A glutamate on a helix, within reach of several binder side chains, marks this site on a bacterial amino acid-binding protein. Facing it is the β-sheet of an 83-residue minibinder. Each structure and each rise or fall in affinity described here comes from computation, with no measurement to confirm it.

Target: MYDIHVMLPDNPGSLGQFGLLMGRAGVSLEGGGMFTAGGAGHAHFLVENGARAAQAAEQAGLTVVAVREVLVRRLKQEVPGQLGAICSALGDASVNIIILYSDHANQLILVTDDIDKASTVTAEWQ

Starting binder: DNLTIETDEDGNVTVDKVDIPLSGEDRVEIYIYAKRYLDGGVVKYKVSIWIQNERTKKIERYVVILTEDELEAFLDDIRELAN

That glutamate is the target's Glu58, on a helix running through Gly50, Ala51, Arg52, Ala54, Gln55 and Gln59. Target Asn49 precedes the helix, and Tyr2, Val64, Val67 and Glu69 lie on nearby strands. All mutations are in the binder. Each mutant is built on and compared with the incumbent, the best design so far, initially the starting binder.

## Mutant 1

What does Val15→Ile/Tyr33→Phe/Gln52→Arg/Ile59→Ser do? On the target, Val15's backbone hydrogen-bonds to Gln55, Tyr33 rests on Glu58 and Gln59, Gln52 touches Tyr2 and bonds to the Gly50 and Ala51 backbone, and Ile59 meets Tyr2, Gly50 and Val67.

Prediction: It is expected to reduce affinity greatly, and the start remains the incumbent. No reliable pose emerges. Serine may leave a largely nonpolar patch uncovered.

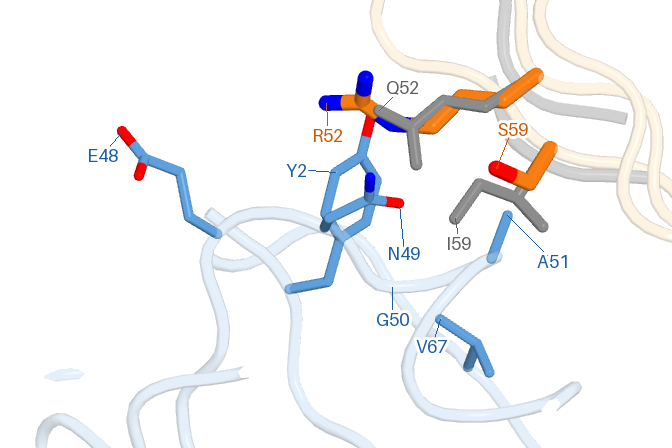
Gln52→Arg/Ile59→Ser on the incumbent's pose near target Tyr2, Gly50 and Val67, with old side chains gray, new ones orange and target residues blue. The close-ups each come from a single predicted structure, whose polar contacts are dashed; the discussion ignores those that don't recur across predictions.

## Mutant 2

How does Val15→Leu/Glu29→Lys/Ile32→Leu/Gln52→Met fare? The backbones of Val15 and Ile32 bond to target Gln55, Glu29 grazes target Asn49, and Gln52 bonds to the helix's start.

Prediction: Lower affinity is expected, so the mutant is dropped. Both leucines keep the backbone bonds, which need no particular side chain. Lys29 has no lasting contact, Met52 only brushes target Tyr2, and binder Ile59 loses target Val67. Which loss matters is unclear.

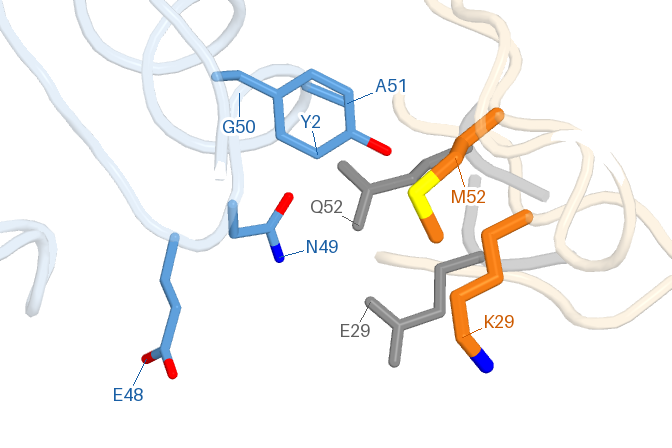
Gln52→Met/Glu29→Lys beside target Tyr2, Asn49 and Ala51.

## Mutant 3

What follows from Asp16→Glu/Tyr33→Leu/Gln52→Asn/Lys58→Ala? Asp16 forms a salt bridge with target Arg52 and a hydrogen bond with Gln55. Tyr33 and Gln52 sit at opposite ends of the helix, while Lys58 has no stable target contact.

Prediction: A large reduction in affinity is expected, with no dependable pose. Leucine may cover the helix less well than a flat ring. The incumbent stays.

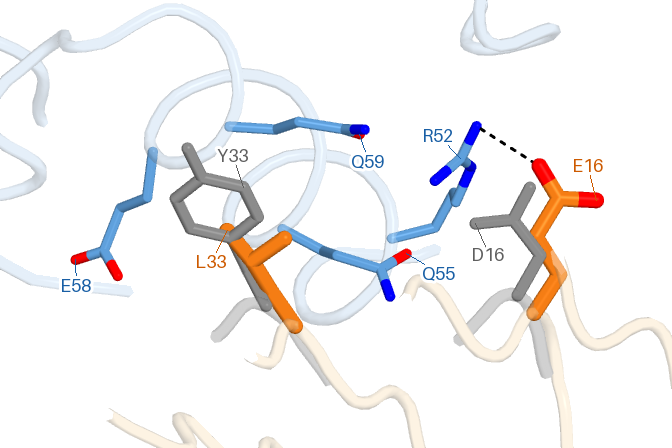
Tyr33→Leu/Asp16→Glu near target Arg52, Gln55, Glu58 and Gln59.

## Mutant 4

Consider Tyr31→Phe/Ile32→Lys/Tyr33→Val, three consecutive positions on the fourth strand. Tyr31 hydrogen-bonds to target Asn49 and lies against Ala51, Arg52 and Gln55, while its neighbours reach Gln55, Glu58 and Gln59. What happens?

Prediction: Affinity is expected to fall sharply, and the mutant is discarded without a trustworthy pose. Phenylalanine lacks the hydroxyl for Asn49, valine offers less surface, and lysine probably points toward the binder's core.

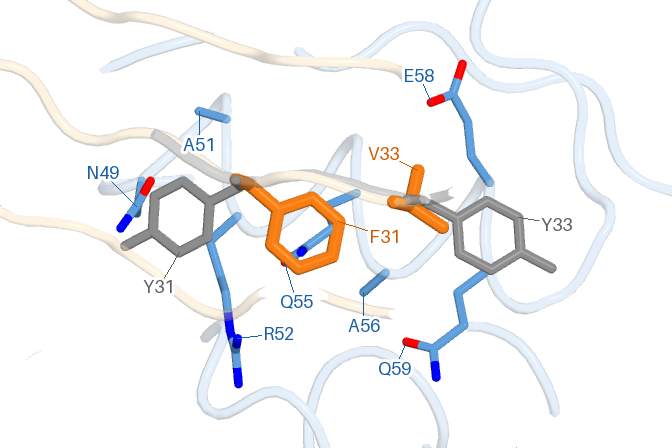
Tyr31→Phe/Tyr33→Val on the incumbent's pose near target Asn49, Gln55 and Glu58.

## Mutant 5

Where does Ile32→Thr/Tyr33→Leu/Ser48→Met/Ile59→Tyr lead? Ile32 and Tyr33 lie along the helix, Ser48 hydrogen-bonds to target Glu58, and Ile59 sits against target Tyr2, Gly50 and Val67.

Prediction: It is expected to reduce affinity markedly, leaving the incumbent in place. Its placement is uncertain. The ring at 33 is gone again, and tyrosine may be too bulky for isoleucine's space.

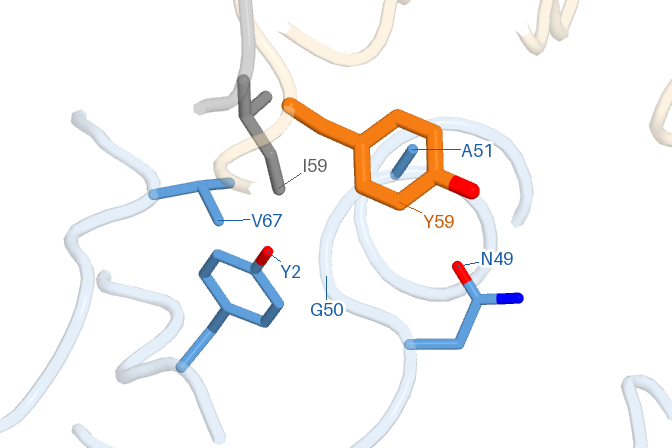
Ile59→Tyr on the incumbent's pose near target Tyr2, Gly50 and Val67.

## Mutant 6

What about Asp16→Glu/Tyr31→Glu/Trp50→Met/Arg61→Asn? Asp16 and Tyr31 both contact target Arg52 and Gln55. Trp50 covers target Ala51, Ala54, Val64 and Val67, and both touches and hydrogen-bonds to Glu58, with which Arg61 forms a salt bridge.

Prediction: Much weaker affinity is expected, and the mutant is set aside. No convincing complex forms, plausibly because two broad rings and the positive partner of Glu58 vanish together.

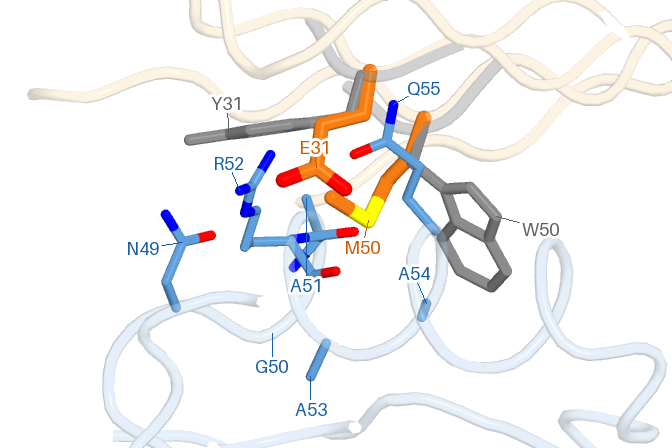
Trp50→Met/Tyr31→Glu on the incumbent's pose near target Ala51, Arg52 and Ala54.

## Mutant 7

How does the interface respond to Tyr33→Ser/Lys57→Trp/Ile59→Phe? Tyr33 covers target Glu58 and Gln59. On the sixth strand, Lys57 touches target Tyr2 and Glu69 and bonds to Tyr2 through its backbone, and Ile59 also leans on Tyr2.

Prediction: The mutations are expected to reduce affinity substantially and are not kept. The pose is unresolved. Two new rings may crowd target Tyr2, while serine exposes the helix.

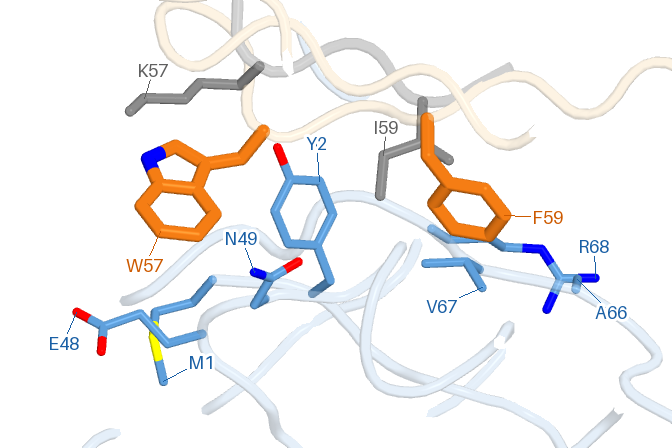
Ile59→Phe/Lys57→Trp on the incumbent's pose near target Tyr2 and Val67.

## Mutant 8

What comes of Tyr33→Ile/Lys57→Ile/Lys58→Gln? Tyr33 lies on the helix, Lys57 reaches target Tyr2 and Glu69, and Lys58 has no regular partner.

Prediction: A steep drop in affinity is expected, so the incumbent holds. With no credible pose, the cause could be the missing ring or the loss of positive charge near target Glu69.

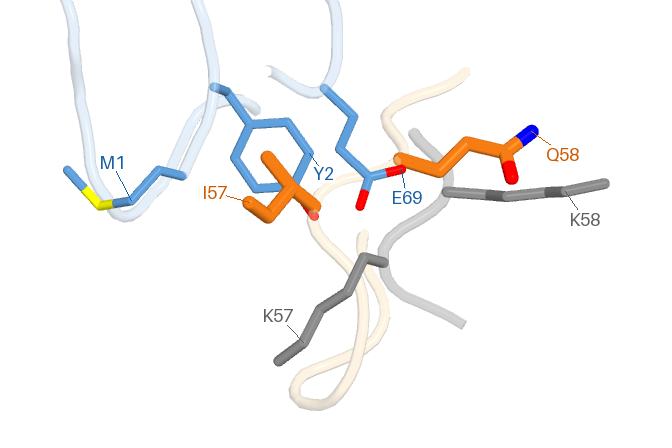
Lys57→Ile/Lys58→Gln on the incumbent's pose near target Tyr2 and Glu69.

## Mutant 9

Take Tyr31→Arg/Ile32→Val/Ser48→Thr/Ile59→Val. On the target, Tyr31 spans Asn49 to Gln55, Ile32's backbone bonds to Gln55, Ser48 bonds to Glu58, and Ile59 reaches Val67. Does affinity change?

Prediction: It is expected to decline severely, and the mutant is rejected with no firm pose. Three mutations are conservative, so suspicion falls on arginine, which replaces a ring and approaches the like charge of target Arg52.

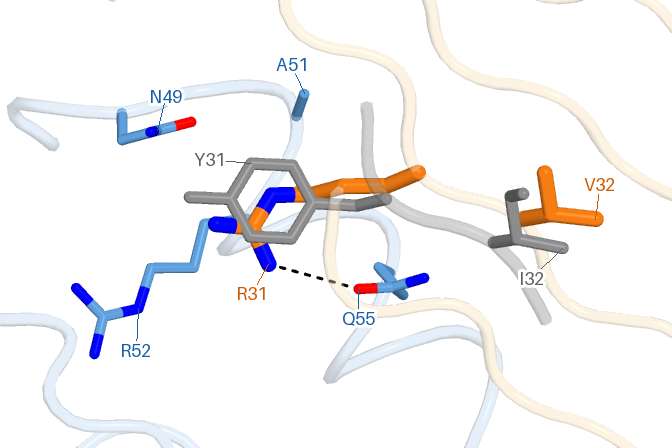
Tyr31→Arg/Ile32→Val near target Asn49, Arg52 and Gln55.

## Mutant 10

What is the effect of Glu29→Asn/Ile32→Met/Trp50→Asn/Ile59→Arg? Glu29 skims target Asn49, Ile32 bonds to target Gln55, and Trp50 and Ile59 share target Val67.

Prediction: This set is expected to reduce affinity considerably and goes no further. The binder finds no settled position. Polar replacements at 50 and 59 probably suit the target's alanines and valines poorly.

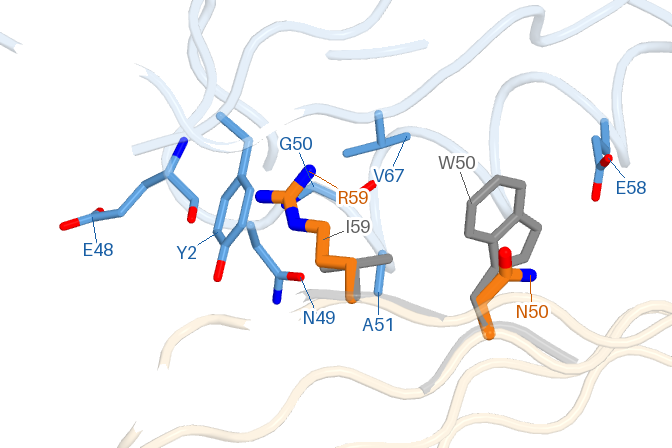
Trp50→Asn/Ile59→Arg on the incumbent's pose near target Ala51, Glu58 and Val67.

## Mutant 11

How does Thr14→Ser/Ser48→Lys/Lys57→Ser/Lys58→Arg compare? Thr14, on the second strand, hydrogen-bonds to target Gln59, and Ser48 to target Glu58. Lys57 touches target Tyr2 and Glu69, while Lys58 is unengaged.

Prediction: Far lower affinity is expected, and the incumbent survives. No pose is well supported. Lys48 might pair with Glu58, but could also repel binder Arg61, and serine at 57 has little reach.

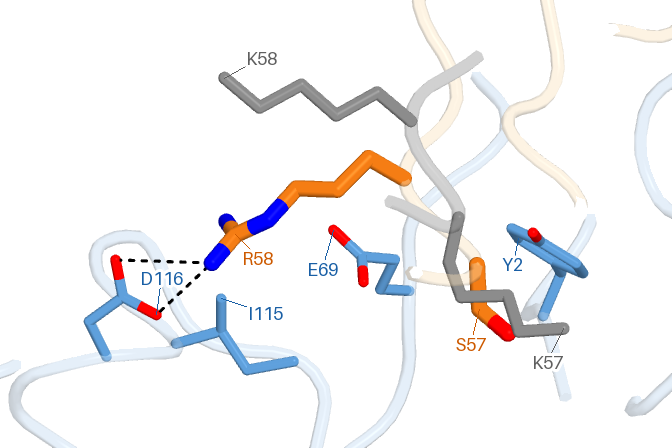
Lys57→Ser/Lys58→Arg near target Tyr2 and Glu69.

## Mutant 12

What does Asp16→Gln/Tyr31→Arg/Lys58→Tyr/Ile59→Phe bring? Asp16 and Tyr31 engage target Arg52 and Gln55, Lys58 has no consistent contact, and Ile59 adjoins target Tyr2 and Val67.

Prediction: It is expected to reduce affinity heavily and is abandoned. The docking is unreliable. Arg31 and Phe59 have each appeared in another unfavourable mutant, suggesting a poor fit without proving either responsible.

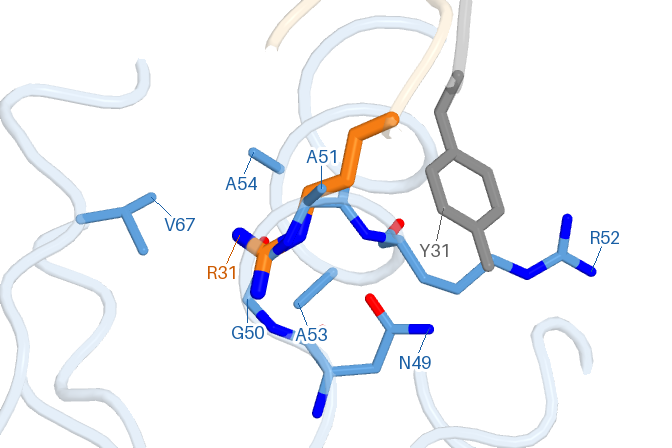
Tyr31→Arg on the incumbent's pose near target Asn49, Ala51 and Arg52.

## Mutant 13

What results from Thr14→Ser/Tyr33→Phe/Ser48→Phe? On the target helix, Thr14 bonds to Gln59, Ser48 bonds to Glu58, and Tyr33 rests on both.

Prediction: The trio is expected to enhance affinity, and this mutant becomes the incumbent. Ser14 and Phe33 preserve the old contacts, Phe48 trades a hydrogen bond for packing against Glu58, and binder Arg61 gains a bond to the backbone of target Val64. The two rings plausibly cover the glutamate's carbon chain while arginine satisfies its charge. Ser14 and Phe33 also occurred in unfavourable mutants, so the accompanying mutations matter.

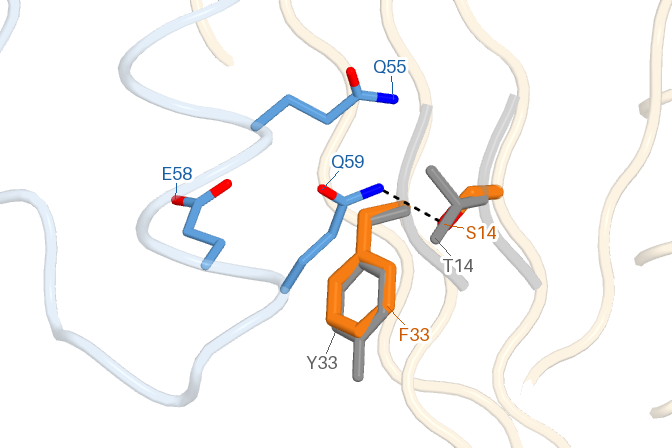
Tyr33→Phe/Thr14→Ser beside target Gln55, Glu58 and Gln59.

## Mutant 14

What happens with Asp16→Thr/Lys17→Phe/Ala73→Glu/Ala82→Val? Asp16 pairs with target Arg52 and bonds to Gln55. Lys17 on the second strand, Ala73 in the binder's helix and Ala82 near its end make no lasting target contact.

Prediction: Enhanced affinity is expected, and all four are carried forward. Thr16 merely brushes Gln55, and the other three remain unengaged. Binder Gln52 bonds to the target Gly50 backbone, as at the start, while Trp50 stops packing on Glu58. These contacts do not explain the gain, but the salt bridge to Arg52 appears dispensable.

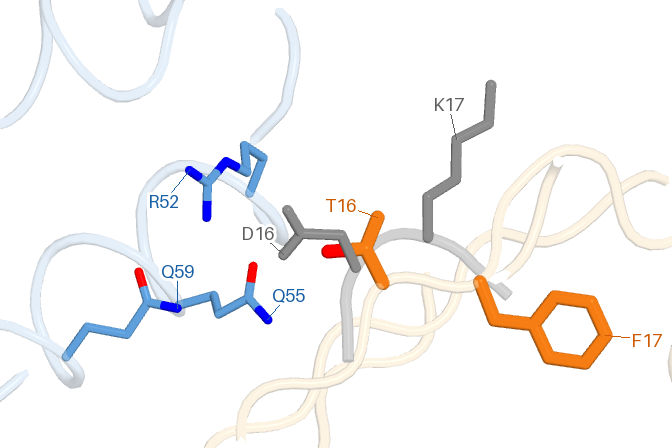
Asp16→Thr/Lys17→Phe near target Arg52, Gln55 and Gln59.

## Mutant 15

How does Glu29→Ala/Tyr31→Glu/Ile32→Leu/Phe33→Thr perform? Glu29 now joins Tyr31 in hydrogen-bonding to target Asn49. Ile32 bonds to target Gln55, and Phe33 covers Glu58 and Gln59.

Prediction: Affinity is expected to suffer greatly, so mutant 14 remains the incumbent. No clear pose appears, probably because this strand gives up both its rings and its partners for Asn49.

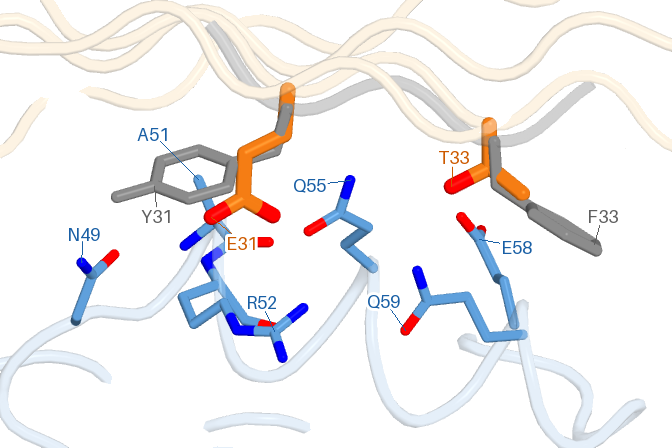
Tyr31→Glu/Phe33→Thr on the incumbent's pose near target Asn49, Arg52 and Glu58.

## Mutant 16

And Ser14→Ala/Glu29→Met/Tyr31→Asp/Arg61→Lys? On the target, Ser14 bonds to Gln59, Glu29 and Tyr31 to Asn49, and Arg61 to Glu58 and the Val64 backbone.

Prediction: A major reduction in affinity is expected, and the incumbent is retained. The pose is doubtful. Alanine and methionine cannot replace the lost hydrogen bonds, aspartate has no ring, and lysine may not bridge two partners as arginine does.

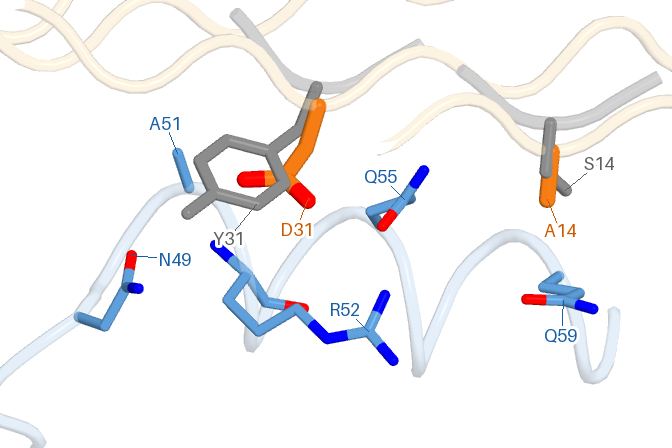
Tyr31→Asp/Ser14→Ala near target Asn49, Arg52 and Gln59.

## Mutant 17

What does Thr16→Asp/Ile32→Val/Lys57→Phe/Lys58→Ile change? Thr16 grazes target Gln55, to which Ile32's backbone bonds. Lys57 bonds to target Tyr2 and touches Glu69, and Lys58 now skims Tyr2.

Prediction: It is expected to reduce affinity strongly and is not adopted. No secure pose emerges. Asp16 allowed one in earlier designs, which points toward the other mutations, perhaps the loss of lysine beside target Glu69.

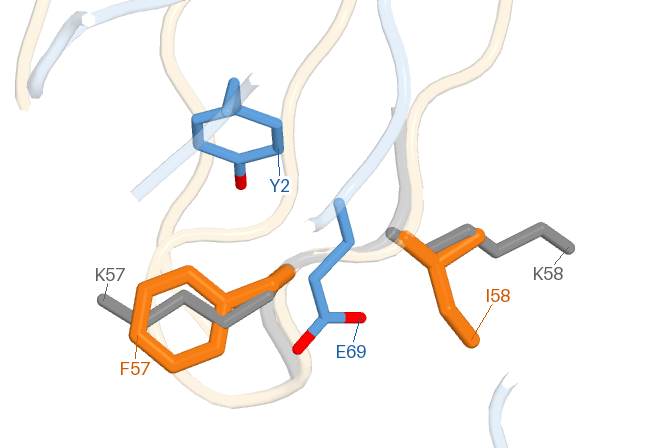
Lys57→Phe/Lys58→Ile on the incumbent's pose near target Tyr2 and Glu69.

## Mutant 18

Where does Trp50→Phe/Ile59→Val/Arg61→Pro leave the design? Trp50 and Ile59 together cover target Tyr2, Gly50, Ala51, Ala54, Val64 and Val67, while Trp50 and Arg61 both bond to Glu58.

Prediction: Expected affinity is much reduced, and the incumbent stands. The complex is poorly defined. Smaller side chains may leave gaps, neither phenylalanine nor proline can donate a hydrogen bond to Glu58, and proline may distort the strand.

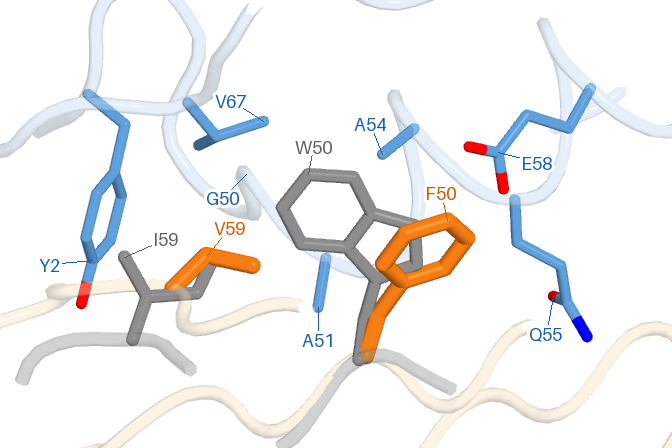
Trp50→Phe/Ile59→Val on the incumbent's pose near target Ala54, Glu58 and Val67.

## Mutant 19

What follows from Asn2→Glu/Ile20→Val/Lys35→Arg/Gln52→Leu? The first three, all on strands, have no stable target contact. Gln52 touches target Tyr2 and Ala51 and bonds to Asn49 and the Gly50 and Ala51 backbone.

Prediction: These mutations are expected to enhance affinity and are kept. Arg35 reaches the backbone of target Glu58, while Glu2 and Val20 stay unengaged. Leu52 only grazes target Tyr2, Asn49 and Ala51. Binder Trp50 packs on Glu58 again, and Ile59 loses Val67. The added contacts around Glu58 may outweigh glutamine's lost bonds, though no mutation is tested alone.

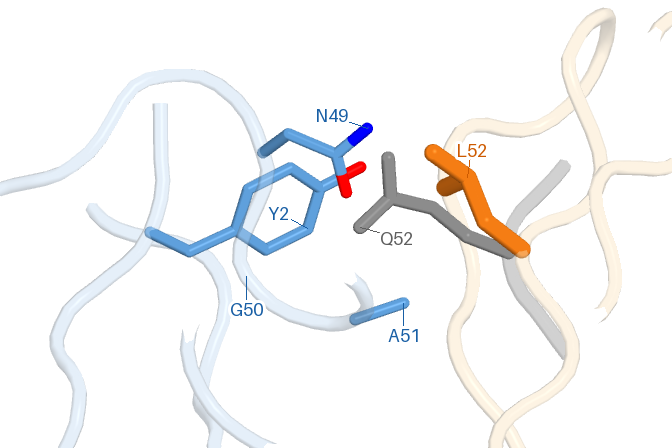
Gln52→Leu beside target Tyr2, Asn49, Gly50 and Ala51.

## What the target favours

Mutant 19, which inherits the mutations of 13 and 14, is the overall best, with a confidently modelled interface and far higher predicted affinity than the start.

Final binder: DELTIETDEDGNVSVTFVDVPLSGEDRVEIYIFARRYLDGGVVKYKVFIWILNERTKKIERYVVILTEDELEEFLDDIRELVN

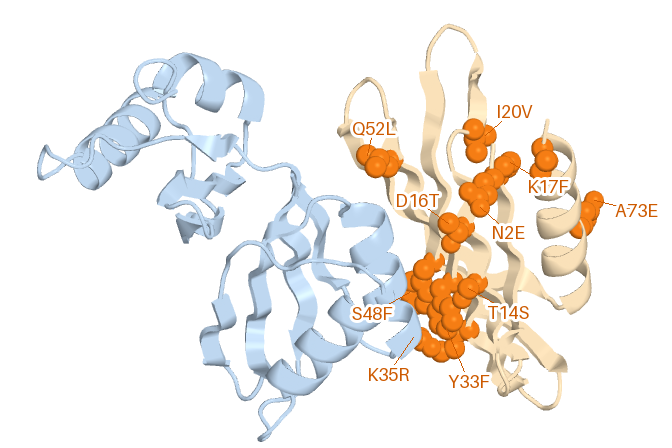
The final complex, with the target pale blue, the binder pale orange and side chains that differ from the start as orange spheres.

The predictions favour surrounding target Glu58 with rings and hydrogen-bond donors: binder Phe33 and Phe48 against its side chain, Trp50 bonding to it while covering the nearby alanines and valines, Arg61 pairing with its charge, and Arg35 reaching its backbone. Elsewhere they favour Tyr31 and Glu29 for target Asn49, a small hydroxyl side chain at 14 for target Gln59, and Ile59 and Lys57 beside target Tyr2. The backbones of binder 15 and 32 should stay in register with target Gln55.

Neither the salt bridge from binder 16 nor the hydrogen bonds from binder 52 appear necessary. The predictions argue against a non-aromatic residue at 33 and against replacing binder Tyr31, Trp50, Lys57, Ile59 or Arg61. Every mutant that does so has much lower expected affinity, although each carries several mutations, so the individual costs remain inferences.